The target is Protein DGCR6 from Chelicerata: MNNYLTHTGPLSRAGTSASSVGLSNVLPDDLAKKERLQQRHYALFSELQQMAKDVPLNCQQRLPYELLSSLANSLLDGTVFDIVRGLKDIQMMEEQGLMETRRNVVKSQADTKIELMRRQKEQKEALLSSGAQNVDFINMAQDREFKALDQMHKEELVRVDMKIITQLDQLVSEQQVVLEKAGVPGFFVTNSPMEISIQMQLLKFIARLADSALFTSPL

The starting design is a 66-residue minibinder: SKKNIGALVLLQFRLAELKQQISDIENSEDGDEDLKAILEDDAEHAAGFIEVVKKRIARQIAEAAQ

In silico complex, binder last:
């Protein structure tokens, strides 16, 4: 990439050096940069191999060192770390929002049941004071009313849960699309449970590596 | 369909992460009991969602096998 970059030197030693073919125009700074890139790749690859040993054996078979080496290479310039951080932030925000929505529905349902029970108590007291003769009929009618409300709440919660689960599916699919378009090894659109599990493991590895200044510093 | 597979895997990973965070607090000498209670509640909800998703997948498989 920078083989032609000679910004300050008027003369290279290429003509007087009996060096290897292809290195005649390489500056000492370019060689040092290549060495730092190789050292970073080895360090990333080494860490990925160590993390891969800690996953279940069936996942380990799908994490060959060729994949981990390609992934380490894709991590060298740091762009993938930024992408993964952004995806993790979005996932955390969406998961928290979906869980809060569900909690609010459950709380609203509980409040509605409490209000129904209060009204039923007042209704029963009024009917008995006015001379109603059959307590069992009143009790059975109120029990049916409460059970009908409870059934409505169960059906509502099923619909809420379906929407939440659909949105989680979309979140996973969108992460796959973003990472595939970015060219990150191991990521593609899939519905295979094992392939999705491997992708989640890779995301976990990348997030861990991002916590280290060794891998995120400029070269 | 293969609906709900992404949600299932995501929830399983989230539950494992929550369990690890809870374990870290339990192994700490001055663990935050308020945070632990929040994480335990979140873990219970995640486990409940996993069971909902598993039941729907099982139903889909049973219906396709008819």

The site is largely helical. Target Ile164, Ile165, Leu168 and Val172 form a nonpolar patch beside Asp169, flanked by a stretch from Pro193 to Lys204 and another bearing Glu95, Arg102 and Arg103. The binder meets this surface with two helices and its N-terminal loop. All structures and outcomes here are computational predictions, not measurements.

## Trial 1: Phe13Leu

Phe13Leu is expected to reduce affinity sharply. In the binder's first helix, the phenylalanine ring rests against target Ser197, Met200 and Gln201, whereas leucine reaches only Met200. A branched aliphatic group seems a poor substitute for a flat ring here.

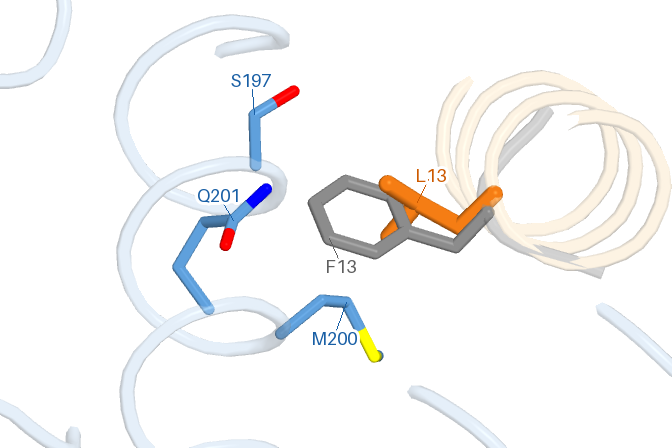
Phe13Leu, with the old side chain in gray, the new one in orange, and target Ser197, Met200 and Gln201 in blue. In every panel, a dashed line is a polar contact in that particular model; the text counts only contacts that most of the models share.

## Trial 2: Asn4Arg

Asn4Arg leaves predicted affinity about the same. This loop position stays against target Ile165 and adds a backbone hydrogen bond to Asp169, while binder Phe49 and Val52 pick up target Ile165 and Asp161, respectively. The additions bring no evident benefit, and the starting design remains the running best.

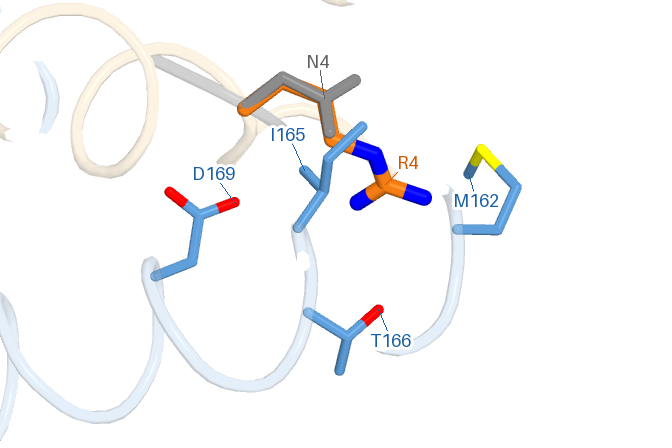
Asn4Arg beside target Met162, Ile165, Thr166 and Asp169.

## Trial 3: Phe13Ser

Phe13Ser comes out behind in the prediction. Serine gives up the ring's packing and only grazes target Lys204. Lost surface coverage is the likely cost, although the contacts do not explain why serine suffers less than leucine.

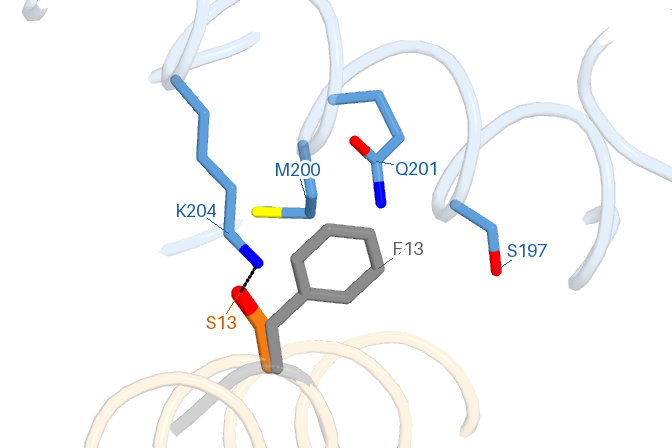
Phe13Ser with target Ser197, Met200, Gln201 and Lys204.

## Trial 4: Val53Arg

With Val53Arg, predicted affinity falls steeply. Valine in the binder's second helix lies against target Ile165, and the variant cannot be placed reliably on the target. A long, charged side chain probably fits badly against this nonpolar patch.

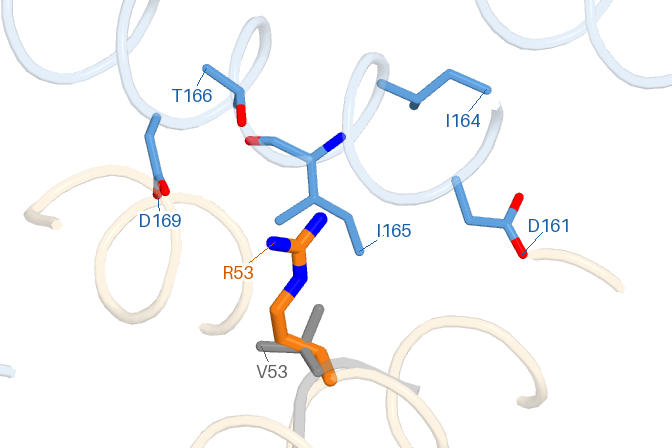
Val53Arg laid onto the earlier design's pose, near target Asp161, Ile164, Ile165 and Asp169.

## Trial 5: Lys2Ser

Lys2Ser makes little difference to predicted binding. Both residues merely brush target Asn191 from the binder's loop, suggesting that the lysine's charge contributes little.

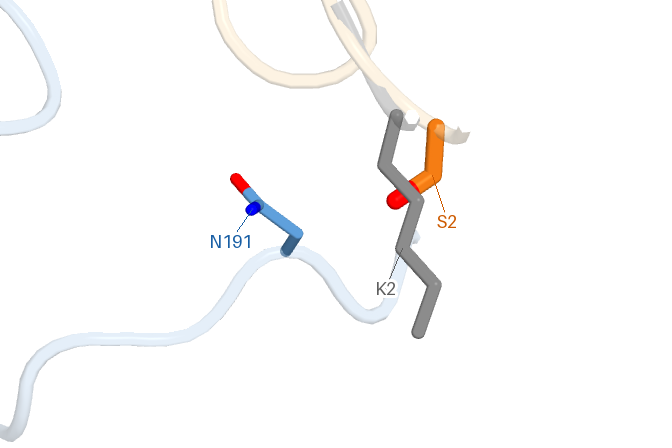
Lys2Ser near target Asn191.

## Trial 6: Ala46Val

Ala46Val is expected to help, and it is carried forward in the running best. Neither residue makes lasting contact with the target, but binder Phe49, a turn along the second helix, gains contact with target Ile165. That contact also appears in variants that do not improve, so it is an insufficient explanation. Valine may instead improve packing within the binder.

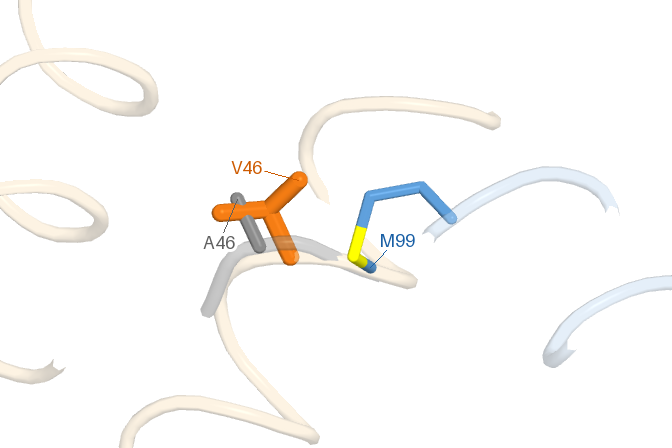
Ala46Val near target Met99.

## Trial 7: Asp42His

Asp42His is predicted to diminish binding. The second-helix aspartate forms a salt bridge with target Arg103, while histidine finds no stable partner. A hydrogen bond from binder Asn4 to target Asp169 also disappears. This trial alone cannot separate those losses from the cost of accommodating histidine.

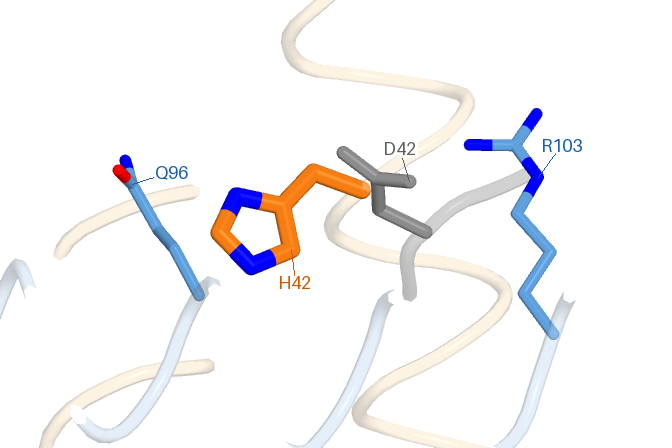
Asp42His with target Gln96 and Arg103.

## Trial 8: Lys3Met

Lys3Met comes out level in the prediction and is not retained. Neither side chain engages the target consistently, which may explain this loop position's indifference to charge. Binder Ile5 loses contact with target Ile196 at no apparent cost.

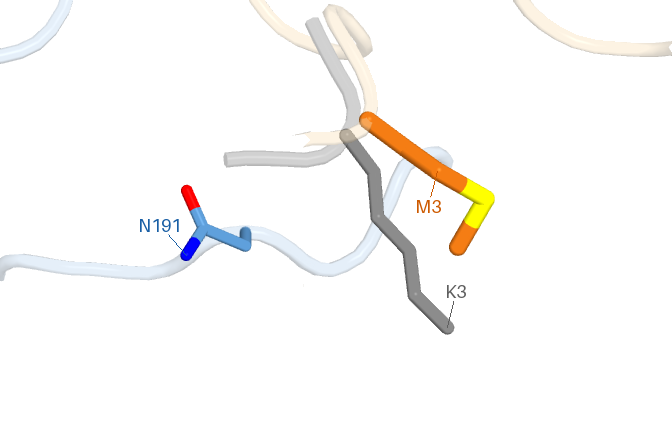
Lys3Met near target Asn191.

## Trial 9: Ala7Lys

Ala7Lys is expected to hurt badly. In the first helix, alanine nestles against target Leu168 while its backbone hydrogen-bonds to Asp169. The variant has no dependable modelled pose. With the backbone so close to the target, there is probably no room for lysine, despite the acidic residues nearby.

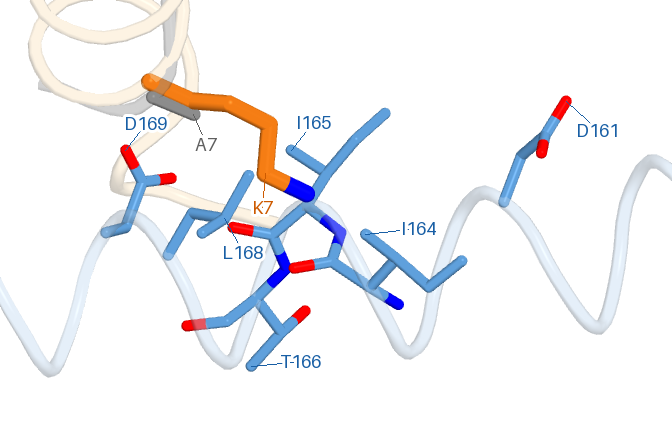
Ala7Lys laid onto the earlier design's pose, among target Asp161, Ile165, Leu168 and Asp169.

## Trial 10: Ala7Asp

Predicted affinity drops greatly with Ala7Asp. Again the binder's placement is uncertain, but aspartate would plausibly bury a charge against target Leu168 and repel Asp169. The failure of both charges suggests that this position needs a small, neutral residue.

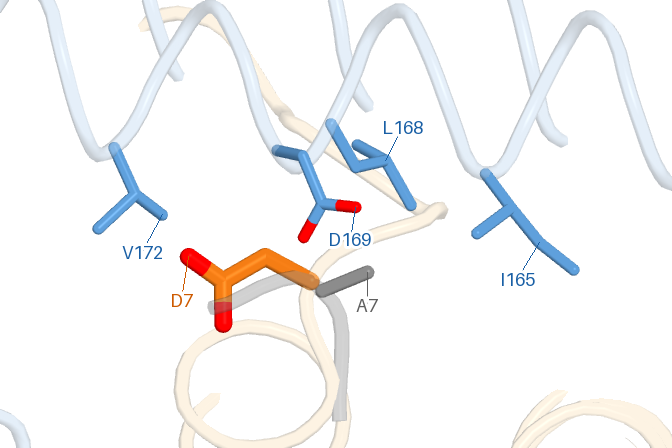
Ala7Asp laid onto the earlier design's pose, beside target Ile165, Leu168, Asp169 and Val172.

## Trial 11: Phe49Asp

Phe49Asp comes out far behind in the prediction. The ring spans two target helices, touching Met99 and Arg102 on one and Asp161, Ile164 and Ile165 on the other. No trustworthy arrangement emerges with aspartate. It probably removes hydrophobic packing and puts a poorly solvated carboxylate near target Asp161.

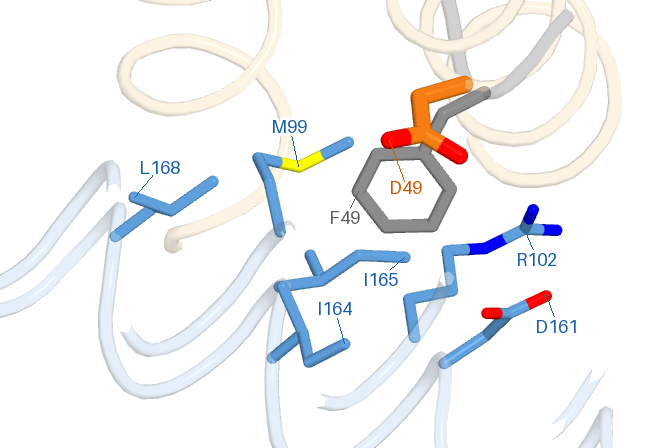
Phe49Asp laid onto the earlier design's pose, among target Met99, Arg102, Asp161, Ile164 and Ile165.

## Trial 12: Asp41Leu

Asp41Leu is expected to reduce affinity. This second-helix aspartate pairs with target Arg103, whereas leucine makes no persistent contact, and binder Ile5 also parts from target Ile196. Replacing an acid near arginine with an unpartnered hydrophobic group may account for the decline.

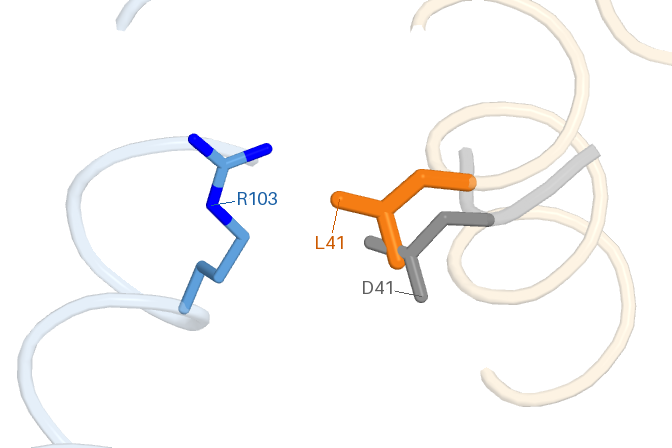
Asp41Leu beside target Arg103.

## Trial 13: Lys2Ile

Lys2Ile is predicted to boost binding, and it joins Ala46Val in the running best. In the preceding design lysine has no regular target partner, but isoleucine hydrogen-bonds to target Asn191, while binder Ile5 loses target Ile196. Because the new bond uses the backbone, the branched side chain may act indirectly by favoring a suitable loop conformation.

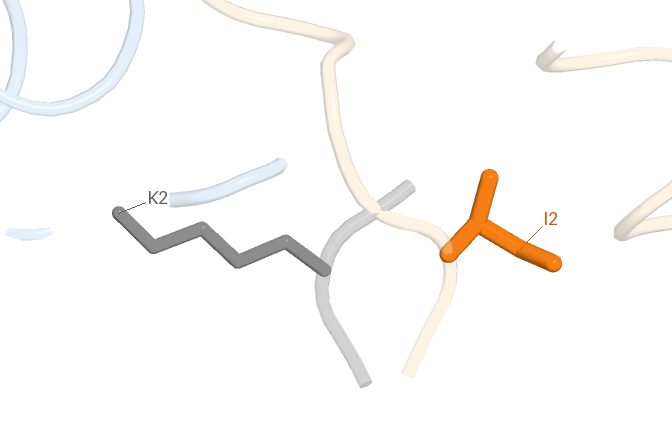
Lys2Ile, with the old binder laid onto the new pose and no target residue close enough to draw.

## Trial 14: Asp42Gly

Predicted affinity holds steady with Asp42Gly, which is not carried forward. Target Arg103 loses both this salt bridge and its packing with binder His45. The bridge therefore looks dispensable, at least in this background, and the earlier penalty may reflect histidine itself more than the missing charge.

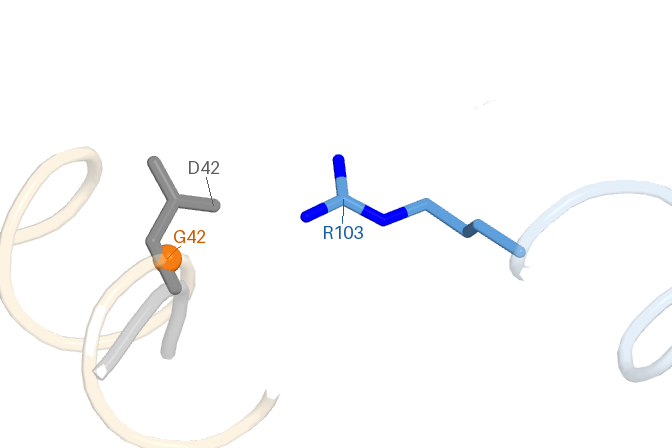
Asp42Gly beside target Arg103.

## Trial 15: Phe49Ile

With Phe49Ile, predicted affinity rises, and the variant becomes the running best. Isoleucine keeps all of the ring's partners. Nearby, binder His45 gains packing with target Met99 and a hydrogen bond to Arg102, while binder Leu10 trades target Glu95 for the nonpolar Leu168. A more compact hydrophobic residue may let its neighbors settle more favorably.

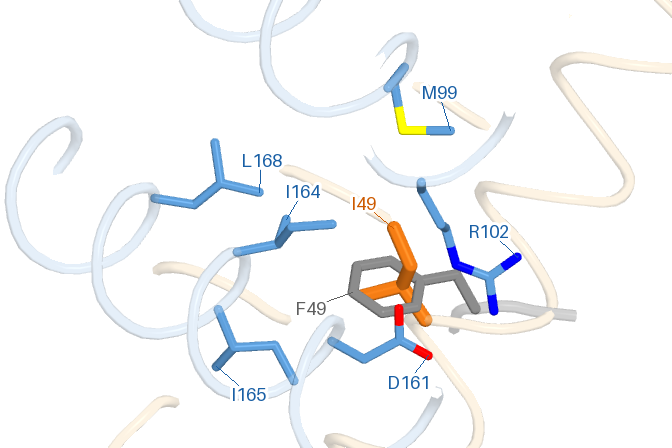
Phe49Ile among target Met99, Arg102, Asp161, Ile164, Ile165 and Leu168.

## Trial 16: Val53Ala

Val53Ala is expected to be roughly neutral, so valine stays. Alanine still reaches target Ile165. Binder Val52 shifts from target Val158 to Met162, and binder Asn4 loses a hydrogen bond to target Asp169. The position appears to tolerate a smaller nonpolar residue far better than a long, charged one.

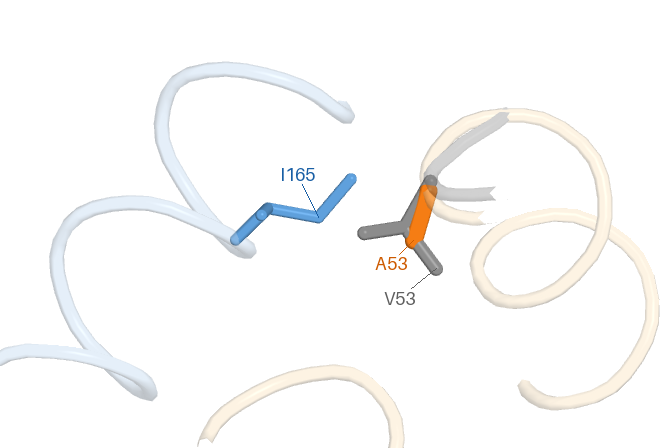
Val53Ala against target Ile165.

## Trial 17: Phe13His

Phe13His comes out about even in the prediction and is not adopted. Histidine preserves packing with target Ser197, Met200 and Gln201 and hydrogen-bonds to Ser197 and Lys204. Binder Glu17 gains a salt bridge to target Lys204, while binder Ile49 loses target Asp161. Set beside leucine and serine, this suggests that a flat ring matters more than hydrophobicity on this partly polar surface.

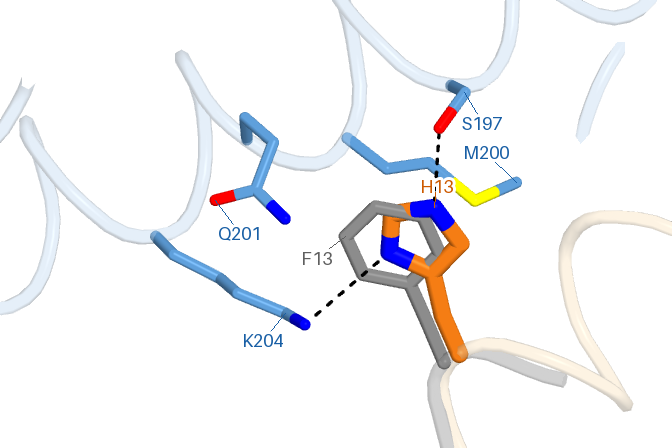
Phe13His with target Ser197, Met200, Gln201 and Lys204.

## Trial 18: Asp41Glu

Asp41Glu leaves predicted binding essentially unchanged, and aspartate is kept. In the running best, this residue only skims target Arg103, and the longer glutamate does likewise. Conserving the charge and polarity is apparently sufficient.

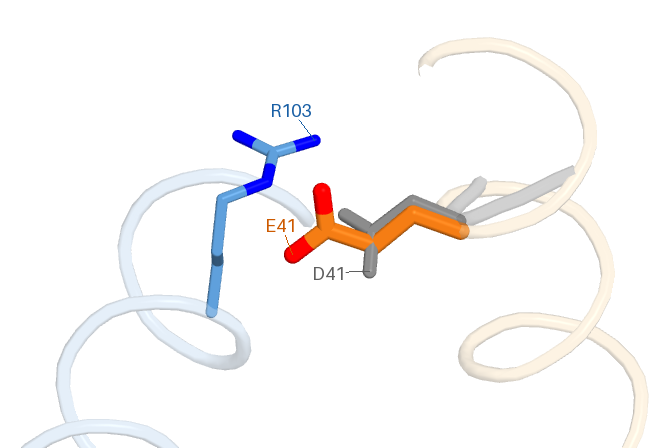
Asp41Glu beside target Arg103.

## The overall best design

The best design combines Lys2Ile, Ala46Val and Phe49Ile and comes out far ahead of the start, with a confidently predicted interface.

Its sequence is: SIKNIGALVLLQFRLAELKQQISDIENSEDGDEDLKAILEDDAEHVAGIIEVVKKRIARQIAEAAQ

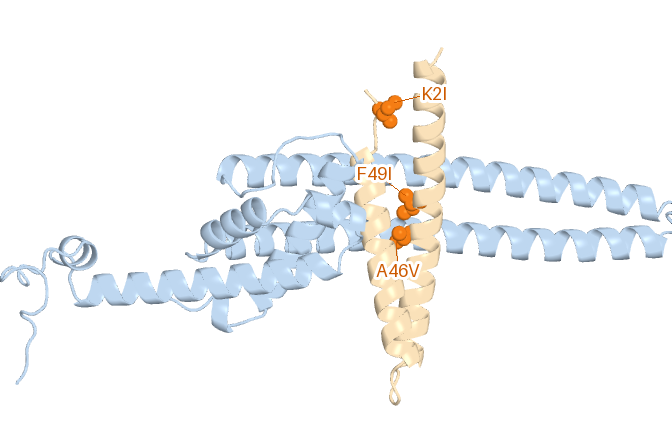
The final complex, with the target in pale blue, the binder in pale orange and the side chains that differ from the start as orange spheres.

## What the target wants

The predictions favor a binder that covers the nonpolar patch around target Ile165 and Leu168 while offering target Asp169 backbone hydrogen bonds from binder positions 4, 6 and 7. The most sensitive binder positions are 7, 13, 49 and 53. Position 7 suits a small alanine, and 13 a flat ring, either phenylalanine or histidine. Position 49 favors a hydrophobic residue, with isoleucine ahead of phenylalanine, and 53 accepts valine or alanine. Binder Leu10, Arg14 and His45 add packing and polar contacts, although their preferences are untested.

Away from this core, the predictions favor isoleucine at binder position 2, valine at 46 and an acid at 41, while 42 accepts aspartate or glycine. They disfavor leucine at 41, histidine at 42, loss of the ring at 13 and, most consistently, charged side chains at 7, 49 and 53.